Researcher: The target is a histidine phosphotransferase ChpT C-terminal domain-containing protein from Rhodobacterales: MPAGGAALTGRVEGDLAPLVSSRICHDLVSPLGAIANGVELMQMSGAQATPELALIAESVENANARIRLFRVAFGAVQPGQTIARSEAVSILRGIGKGRGLQVDWRPETDLARDEARLAFLLLLCCETAMPWGGTVAADLTAGRWRLEGRATRMRMDGDCWTALTGRPDGLPAPAEVHFALARDAADRLARPIGVQRQADALILTA

The starting minibinder is: SERVEEQLRLMEEIMNAPKEDRDDIAQKARALAKEMSREEKEEVLRRFFLWFLNVDDDDPEGMELLQELAFEMMIQMMSQ

Predicted complex (target, then binder):
Amino acid sequence: MPAGGAALTGRVEGDLAPLVSSRICHDLVSPLGAIANGVELMQMSGAQATPELALIAESVENANARIRLFRVAFGAVQPGQTIARSEAVSILRGIGKGRGLQVDWRPETDLARDEARLAFLLLLCCETAMPWGGTVAADLTAGRWRLEGRATRMRMDGDCWTALTGRPDGLPAPAEVHFALARDAADRLARPIGVQRQADALILTA
Amino acid sequence: SERVEEQLRLMEEIMNAPKEDRDDIAQKARALAKEMSREEKEEVLRRFFLWFLNVDDDDPEGMELLQELAFEMMIQMMSQ
């Protein structure tokens, strides 16, 4: 039975690996900084610090939810691997607490791990388009994903969107690595990604 | 860097050690982290997270301890 991935002291593989690791570290800076600030304020006051403890607890939950999301979205998939529906919902609920993006996860069953990976990567693409929050409904019907993001304000500038449907040109920035990974995940499942823009909606299909 | 490789070895050792030995290994990792430069901590964190993405979930206590060590190093980097 495998030990659960590459050895910690071993070589890192793939052109995207350094970008993935940089993205993870970057995304954790904010919640960890909030933790550090809360701890410092408690040490300075020496009193009961209920607002500081609440900030720390919320930031820990945010960091943990983000890490669990990254394991699903960026981690390798082994043949036959599945993810429980309750695990997927738990991760997405945690993400909603910290970022304002609310996900309506509609699949009613456990899913193959590669299906969940593709969906989570597409959710990250929606998050890029909705940096001020919004909602995303994610549904798998007849073997096809449909993610519908809705927000009063959207941001879809940049070349990262052409990587989903076109021919990529070079390596992405770490902040956009999930676009390259989503394309790769979709290609492995032989499911072309569709991108449809409407006034207050973004629809991703795969 | 010798410090980078030693820190990664200590973190990996935690997952392979009996539960009662883990706190001692973690203390060694914490002591080493205090001596590491920002650049060394960054390299450890990059390699750790790539490994962490793929490690099995069958030892949640070991995983939680490793996450704590990584978070501590990130916080140290921010405070310098």

Modeller: All structures and binding effects discussed here are computed, not measured.

Researcher: The first mutant combines Phe49His and Leu53Ala in binder helix 3 with Phe71Met in helix 4. On the target, position 49 touches Ile24, Cys25 and Leu28; 53 touches Ile24, Phe70, Arg71 and Phe74; and 71 touches Leu32, Ala63 and Ile67. What happens?

Modeller: It is a far poorer predicted binder, with no reliable placement on the target. Lost hydrophobic bulk may be responsible, but no swap can be singled out.

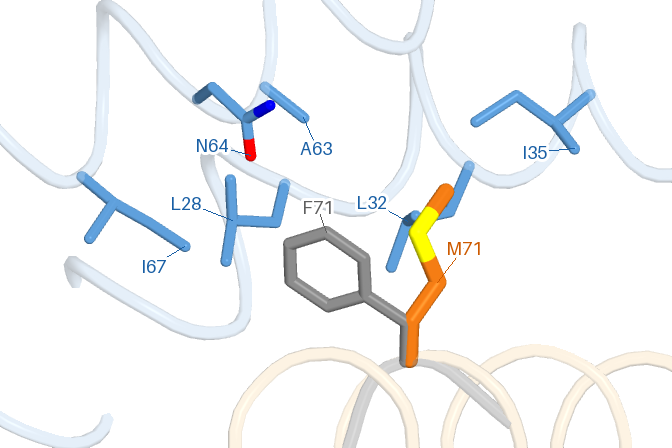
Phe71Met overlaid on the earlier pose, old side chain gray and new orange, with target residues including Leu32, Ala63 and Ile67 blue. The close-ups each come from a single predicted structure, whose polar contacts are dashed; a bond that most other predictions lack is treated as absent in the text.

Researcher: What about Leu53Ile alone, at that same patch?

Modeller: The modelled interface improves greatly, making this the baseline. Ile53 keeps target Arg71 and Phe74, trading Ile24 and Phe70 for Gly75, while binder Phe49 gains target Ile67. Branching nearer the backbone may fit better in this setting.

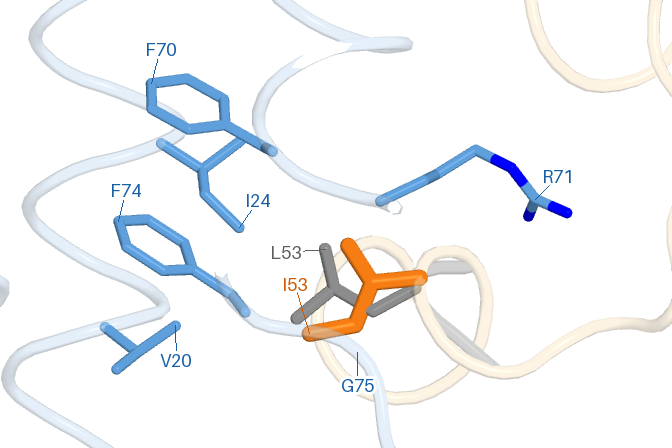
Leu53Ile beside target Ile24, Arg71, Phe74 and Gly75.

Researcher: Next come Arg46Ser in helix 3, Asp56Pro in the following loop and Met63Val in helix 4. Arg46 rests on target Ser21, Asp56 grazes target Arg71 and Gln78, and Met63 leans on that arginine.

Modeller: The calculation favors the trio, which joins the baseline. The new residues only brush target Ser21 or Arg71, but binder Phe52 now packs against Arg71 and binder Asp57 regains its salt bridge to it. Proline might steady the loop, though its contribution is not isolated.

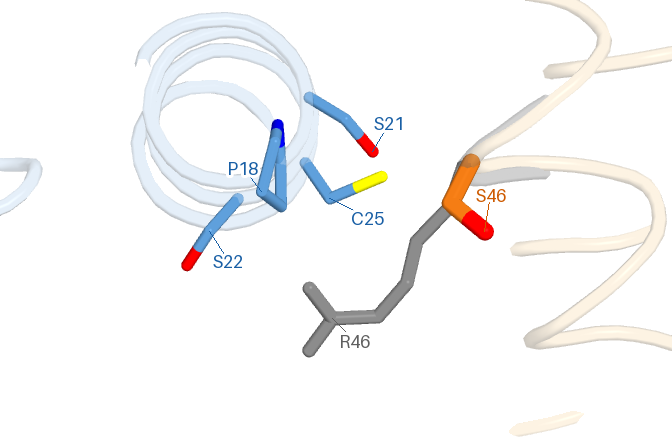
Arg46Ser near target Ser21 and Ser22.

Researcher: Suppose Ser46Arg and Ile53Leu restore those original residues, alongside Gln67Ile in helix 4? Gln67 hydrogen-bonds to target Asn64 and touches target Ile67.

Modeller: This is predicted to be tolerated, without gain, so the baseline stays. Leu53 recovers its old contacts, Arg46 skims target Ser21, and the hydrogen bond disappears. Given isoleucine's earlier advantage at 53, the contacts do not explain the tie.

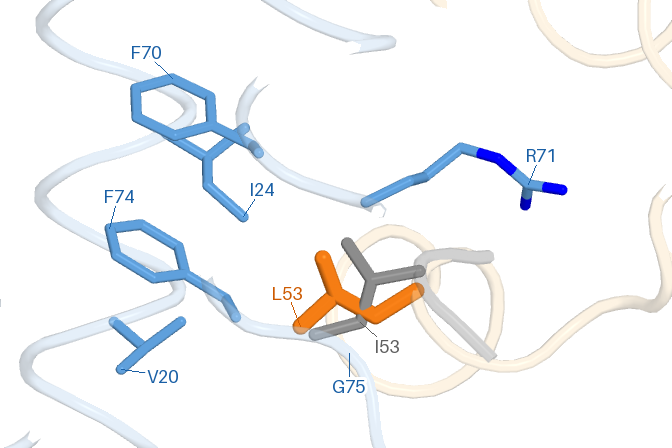
Ile53Leu beside target Ile24, Phe70, Arg71 and Phe74.

Researcher: And Asn54Asp? This asparagine ends helix 3 and hydrogen-bonds to the backbone of target Ala76.

Modeller: Predicted binding is about the same, and the swap is not kept. Asp54 retains the bond and adds a salt bridge to target Arg11, perhaps offset by the cost of taking a charge out of water.

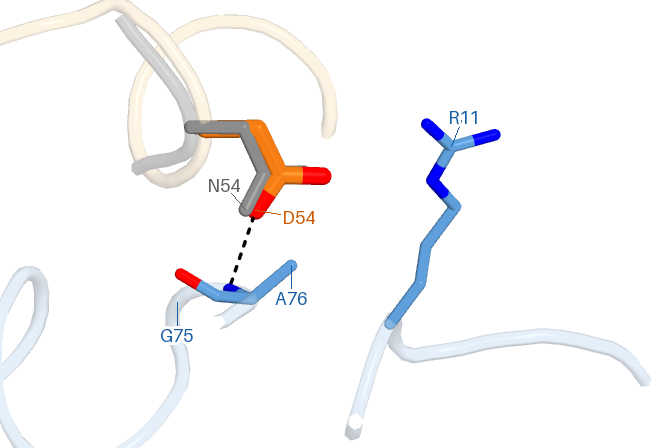
Asn54Asp with target Arg11, Gly75 and Ala76.

Researcher: How do Arg47Gly and Leu50Ser in helix 3 fare with Ile75Lys in helix 4? Arg47 has no lasting target contact, Leu50 covers target Ala17, Val20 and Ser21, and Ile75 meets target Leu32.

Modeller: They are predicted to destabilize the complex severely. Ser50 hydrogen-bonds to target Ser21, but neither Gly47 nor Lys75 engages. Binder Phe49 and Met78 lose target Ile67 and Val29, respectively. One polar bond probably cannot replace that packing, and glycine may loosen the helix.

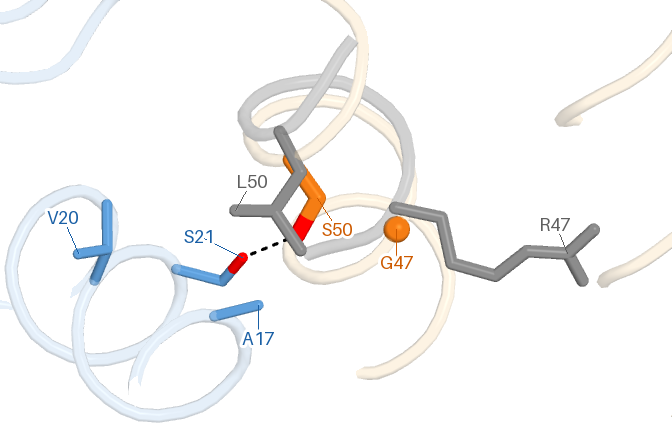
Leu50Ser and Arg47Gly with target Ala17, Val20 and Ser21.

Researcher: Take Phe52Asn and Ile53Pro in helix 3, plus Met78Phe in helix 4. Phe52 lies against target Ile67 and Arg71, with a backbone hydrogen bond to the latter. Ile53 meets target Arg71, Phe74 and Gly75; Met78 meets target Val29, Leu32 and Gly33.

Modeller: The calculation strongly disfavors this mutant and leaves its position uncertain. Proline may distort the helix, and asparagine lacks the ring's broad packing surface.

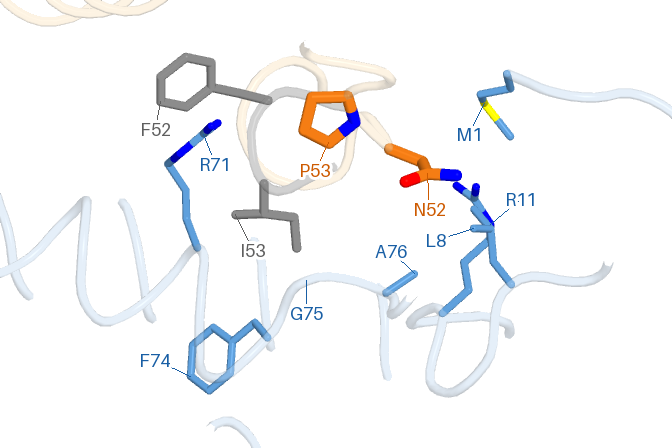
Ile53Pro and Phe52Asn overlaid on the earlier pose, near target Arg71, Phe74 and Gly75.

Researcher: What of Phe52Gln, Pro56Asp and Val63Tyr? All three positions border target Arg71, the latter two only loosely.

Modeller: The combination is predicted to be very damaging, and no dependable contacts emerge. Both mutants lacking Phe52 fare badly, suggesting its ring matters, although each carries other swaps.

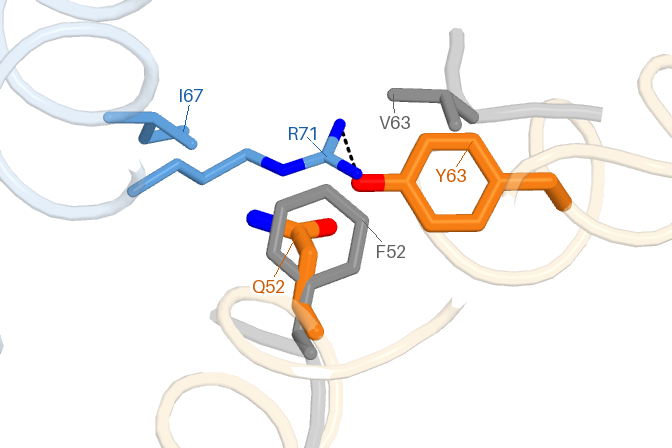
Phe52Gln and Val63Tyr with target Ile67 and Arg71.

Researcher: Now Leu50Met, with Val55Trp and Asp57Trp in the loop. Leu50 sits on the target's Ala17 patch, while Val55's backbone and Asp57's charge hold target Arg71.

Modeller: The modelled interface deteriorates. Met50 adds target Val12, Trp55 keeps the backbone bond, and Trp57 spreads over target Arg71, Val72, Glu87 and Arg113. However, the salt bridge and binder Phe52's backbone bond vanish, which may outweigh the extra packing.

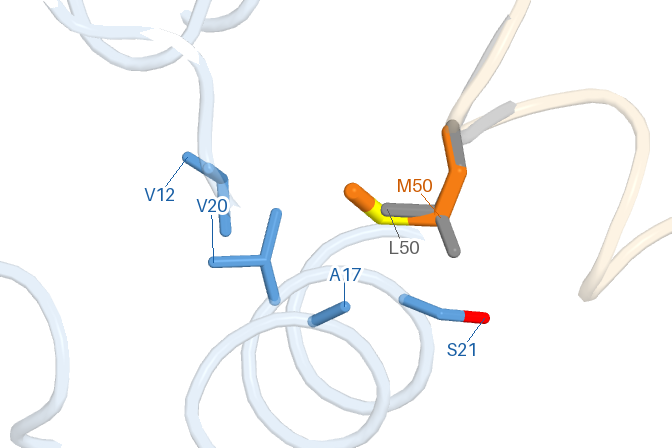
Leu50Met with target Val12, Ala17, Val20 and Ser21.

Researcher: What does Met74Gln do? This helix 4 methionine contacts target Cys25, Leu28 and Leu32.

Modeller: The calculation is indifferent, so methionine stays. Gln74 keeps target Leu32 and hydrogen-bonds to the backbone of target Cys25, while binder Met78 loses target Gly33. The bond may compensate for reduced packing.

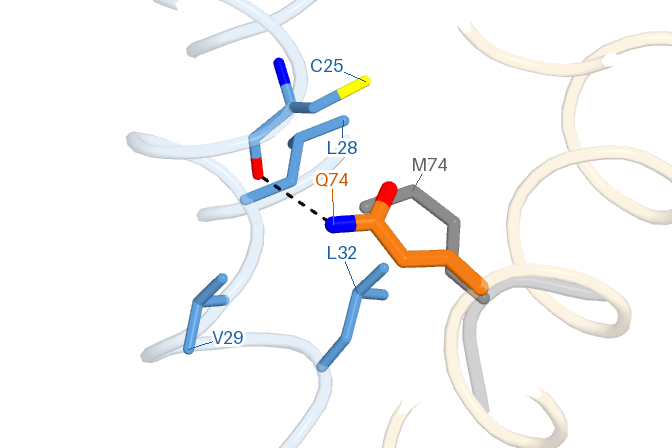
Met74Gln with target Cys25, Leu28 and Leu32.

Researcher: And Lys41Leu, at a helix 3 site with no persistent target contact?

Modeller: It is predicted to be tolerated but is not adopted. Leu41 also stays clear of the target, probably explaining the tie, although binder Met78 again loses target Gly33.

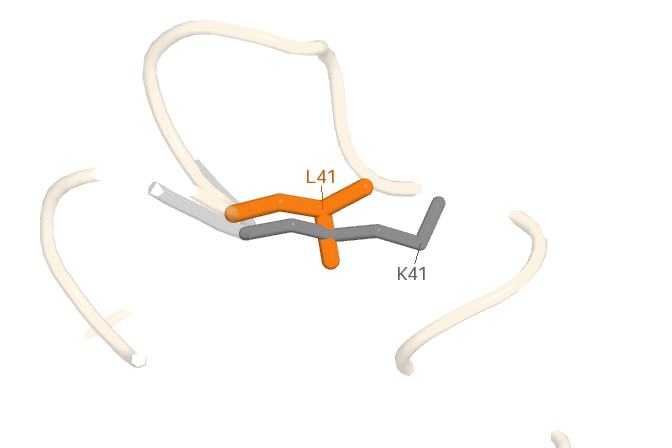
Lys41Leu, with no target residue close enough to draw.

Researcher: Consider Phe49Val, Ile53Glu and Gln67Met. On the target, position 49 currently touches Ile24, Cys25, Leu28 and Ile67; 53 occupies the Phe74 patch; and 67 bonds to Asn64.

Modeller: That makes a much poorer predicted binder, whose docking is unresolved. Plausibly, shrinking the ring, placing charge against a hydrophobic patch and removing a hydrogen-bonding group together cost too much.

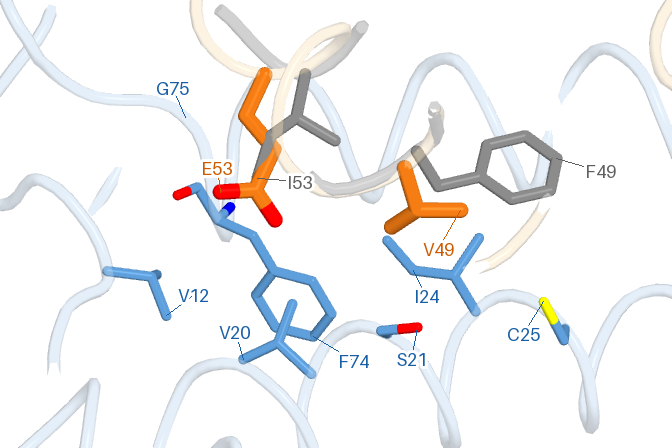
Ile53Glu and Phe49Val overlaid on the earlier pose, near target Ile24, Cys25 and Phe74.

Researcher: What if Phe49Val comes with Ser46Leu and Met74Trp? Ser46 hardly reaches target Ser21, and Met74 spans target Cys25, Leu28 and Leu32.

Modeller: The modelled interface deteriorates sharply. Leu46 packs against target Ser21 and Cys25, adding a backbone bond to Ser21, and binder Ile75 gains target Ile35. Yet Val49 trades target Leu28 and Ile67 for Ser21, and Trp74 also loses Leu28. Uncovering that leucine may contribute.

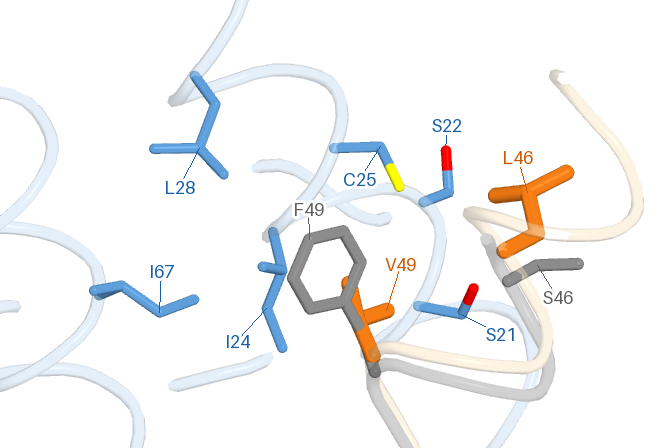
Phe49Val and Ser46Leu with target Ser21, Ile24, Cys25 and Leu28.

Researcher: How about Lys19Pro, in helix 2, away from the target?

Modeller: Predicted binding is essentially unchanged, presumably because proline makes no contact either. The baseline stands.

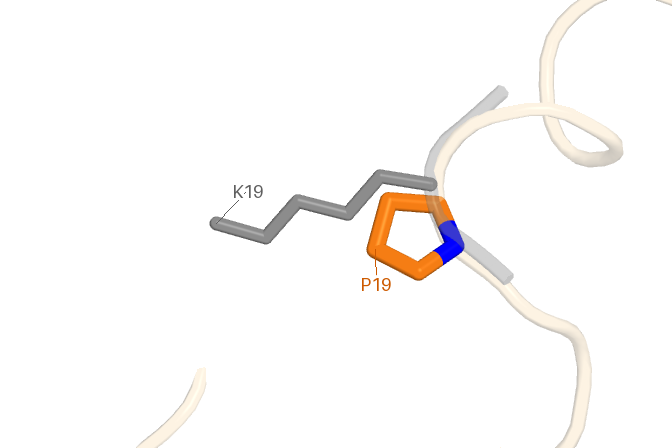
Lys19Pro, with no target residue within drawing range.

Researcher: And Arg3Lys, in helix 1, also off the interface?

Modeller: It is neither favored nor disfavored by the calculation, and is left out. Lysine preserves the charge and remains apart from the target, so little effect seems reasonable.

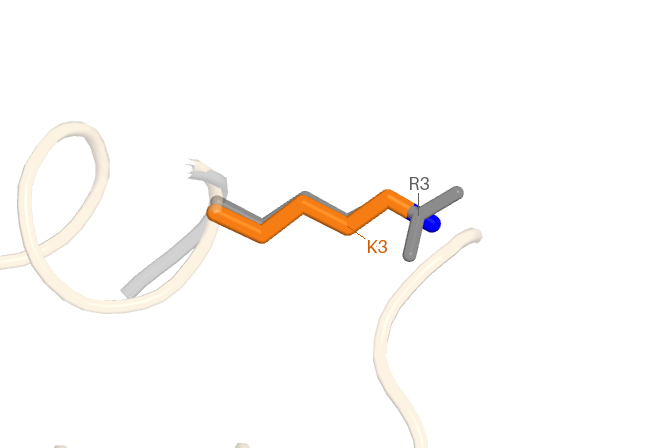
Arg3Lys, with no target residue near enough to show.

Researcher: Which design comes out best overall?

Modeller: The one carrying Arg46Ser, Leu53Ile, Asp56Pro and Met63Val, a far better predicted binder than the start, with a confidently modelled interface: SERVEEQLRLMEEIMNAPKEDRDDIAQKARALAKEMSREEKEEVLSRFFLWFINVPDDDPEGVELLQELAFEMMIQMMSQ

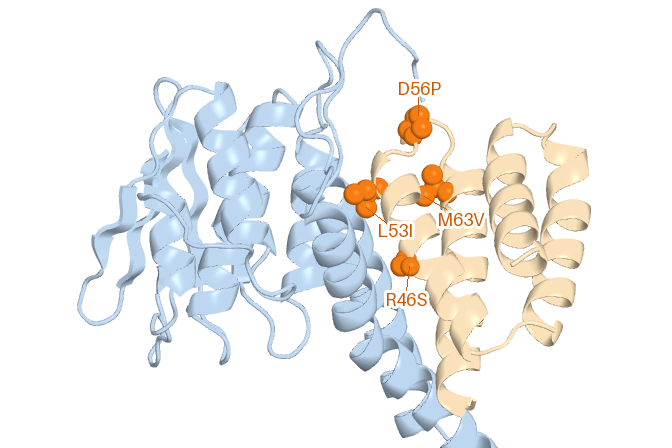
The final complex, target pale blue and binder pale orange, with side chains that differ from the start as orange spheres.

Researcher: What does this target want from a binder?

Modeller: The predictions favor a hydrophobic face built from two binder helices. Helix 3 supplies aromatic Phe49 and Phe52 with aliphatic Leu50 and Ile53, and helix 4 adds Phe71, Met74, Ile75 and Met78. Leu53Ile is the only gain traced to a single swap, and its benefit may depend on its surroundings.

Around that face, the favored design holds target Arg71 through acidic Asp57 and the backbones of Phe52 and Val55. Binder Asn54 and Gln67 add hydrogen bonds, though position 54 also accepts aspartate, 67 accepts isoleucine in one combination, and 74 accepts glutamine.

The calculations disfavor combinations that put small or polar residues at binder positions 49, 50, 52 or 53, introduce glycine or proline into helix 3, or trade Asp57's charge for bulk. Those warnings rest on grouped swaps, so each residue's share remains uncertain.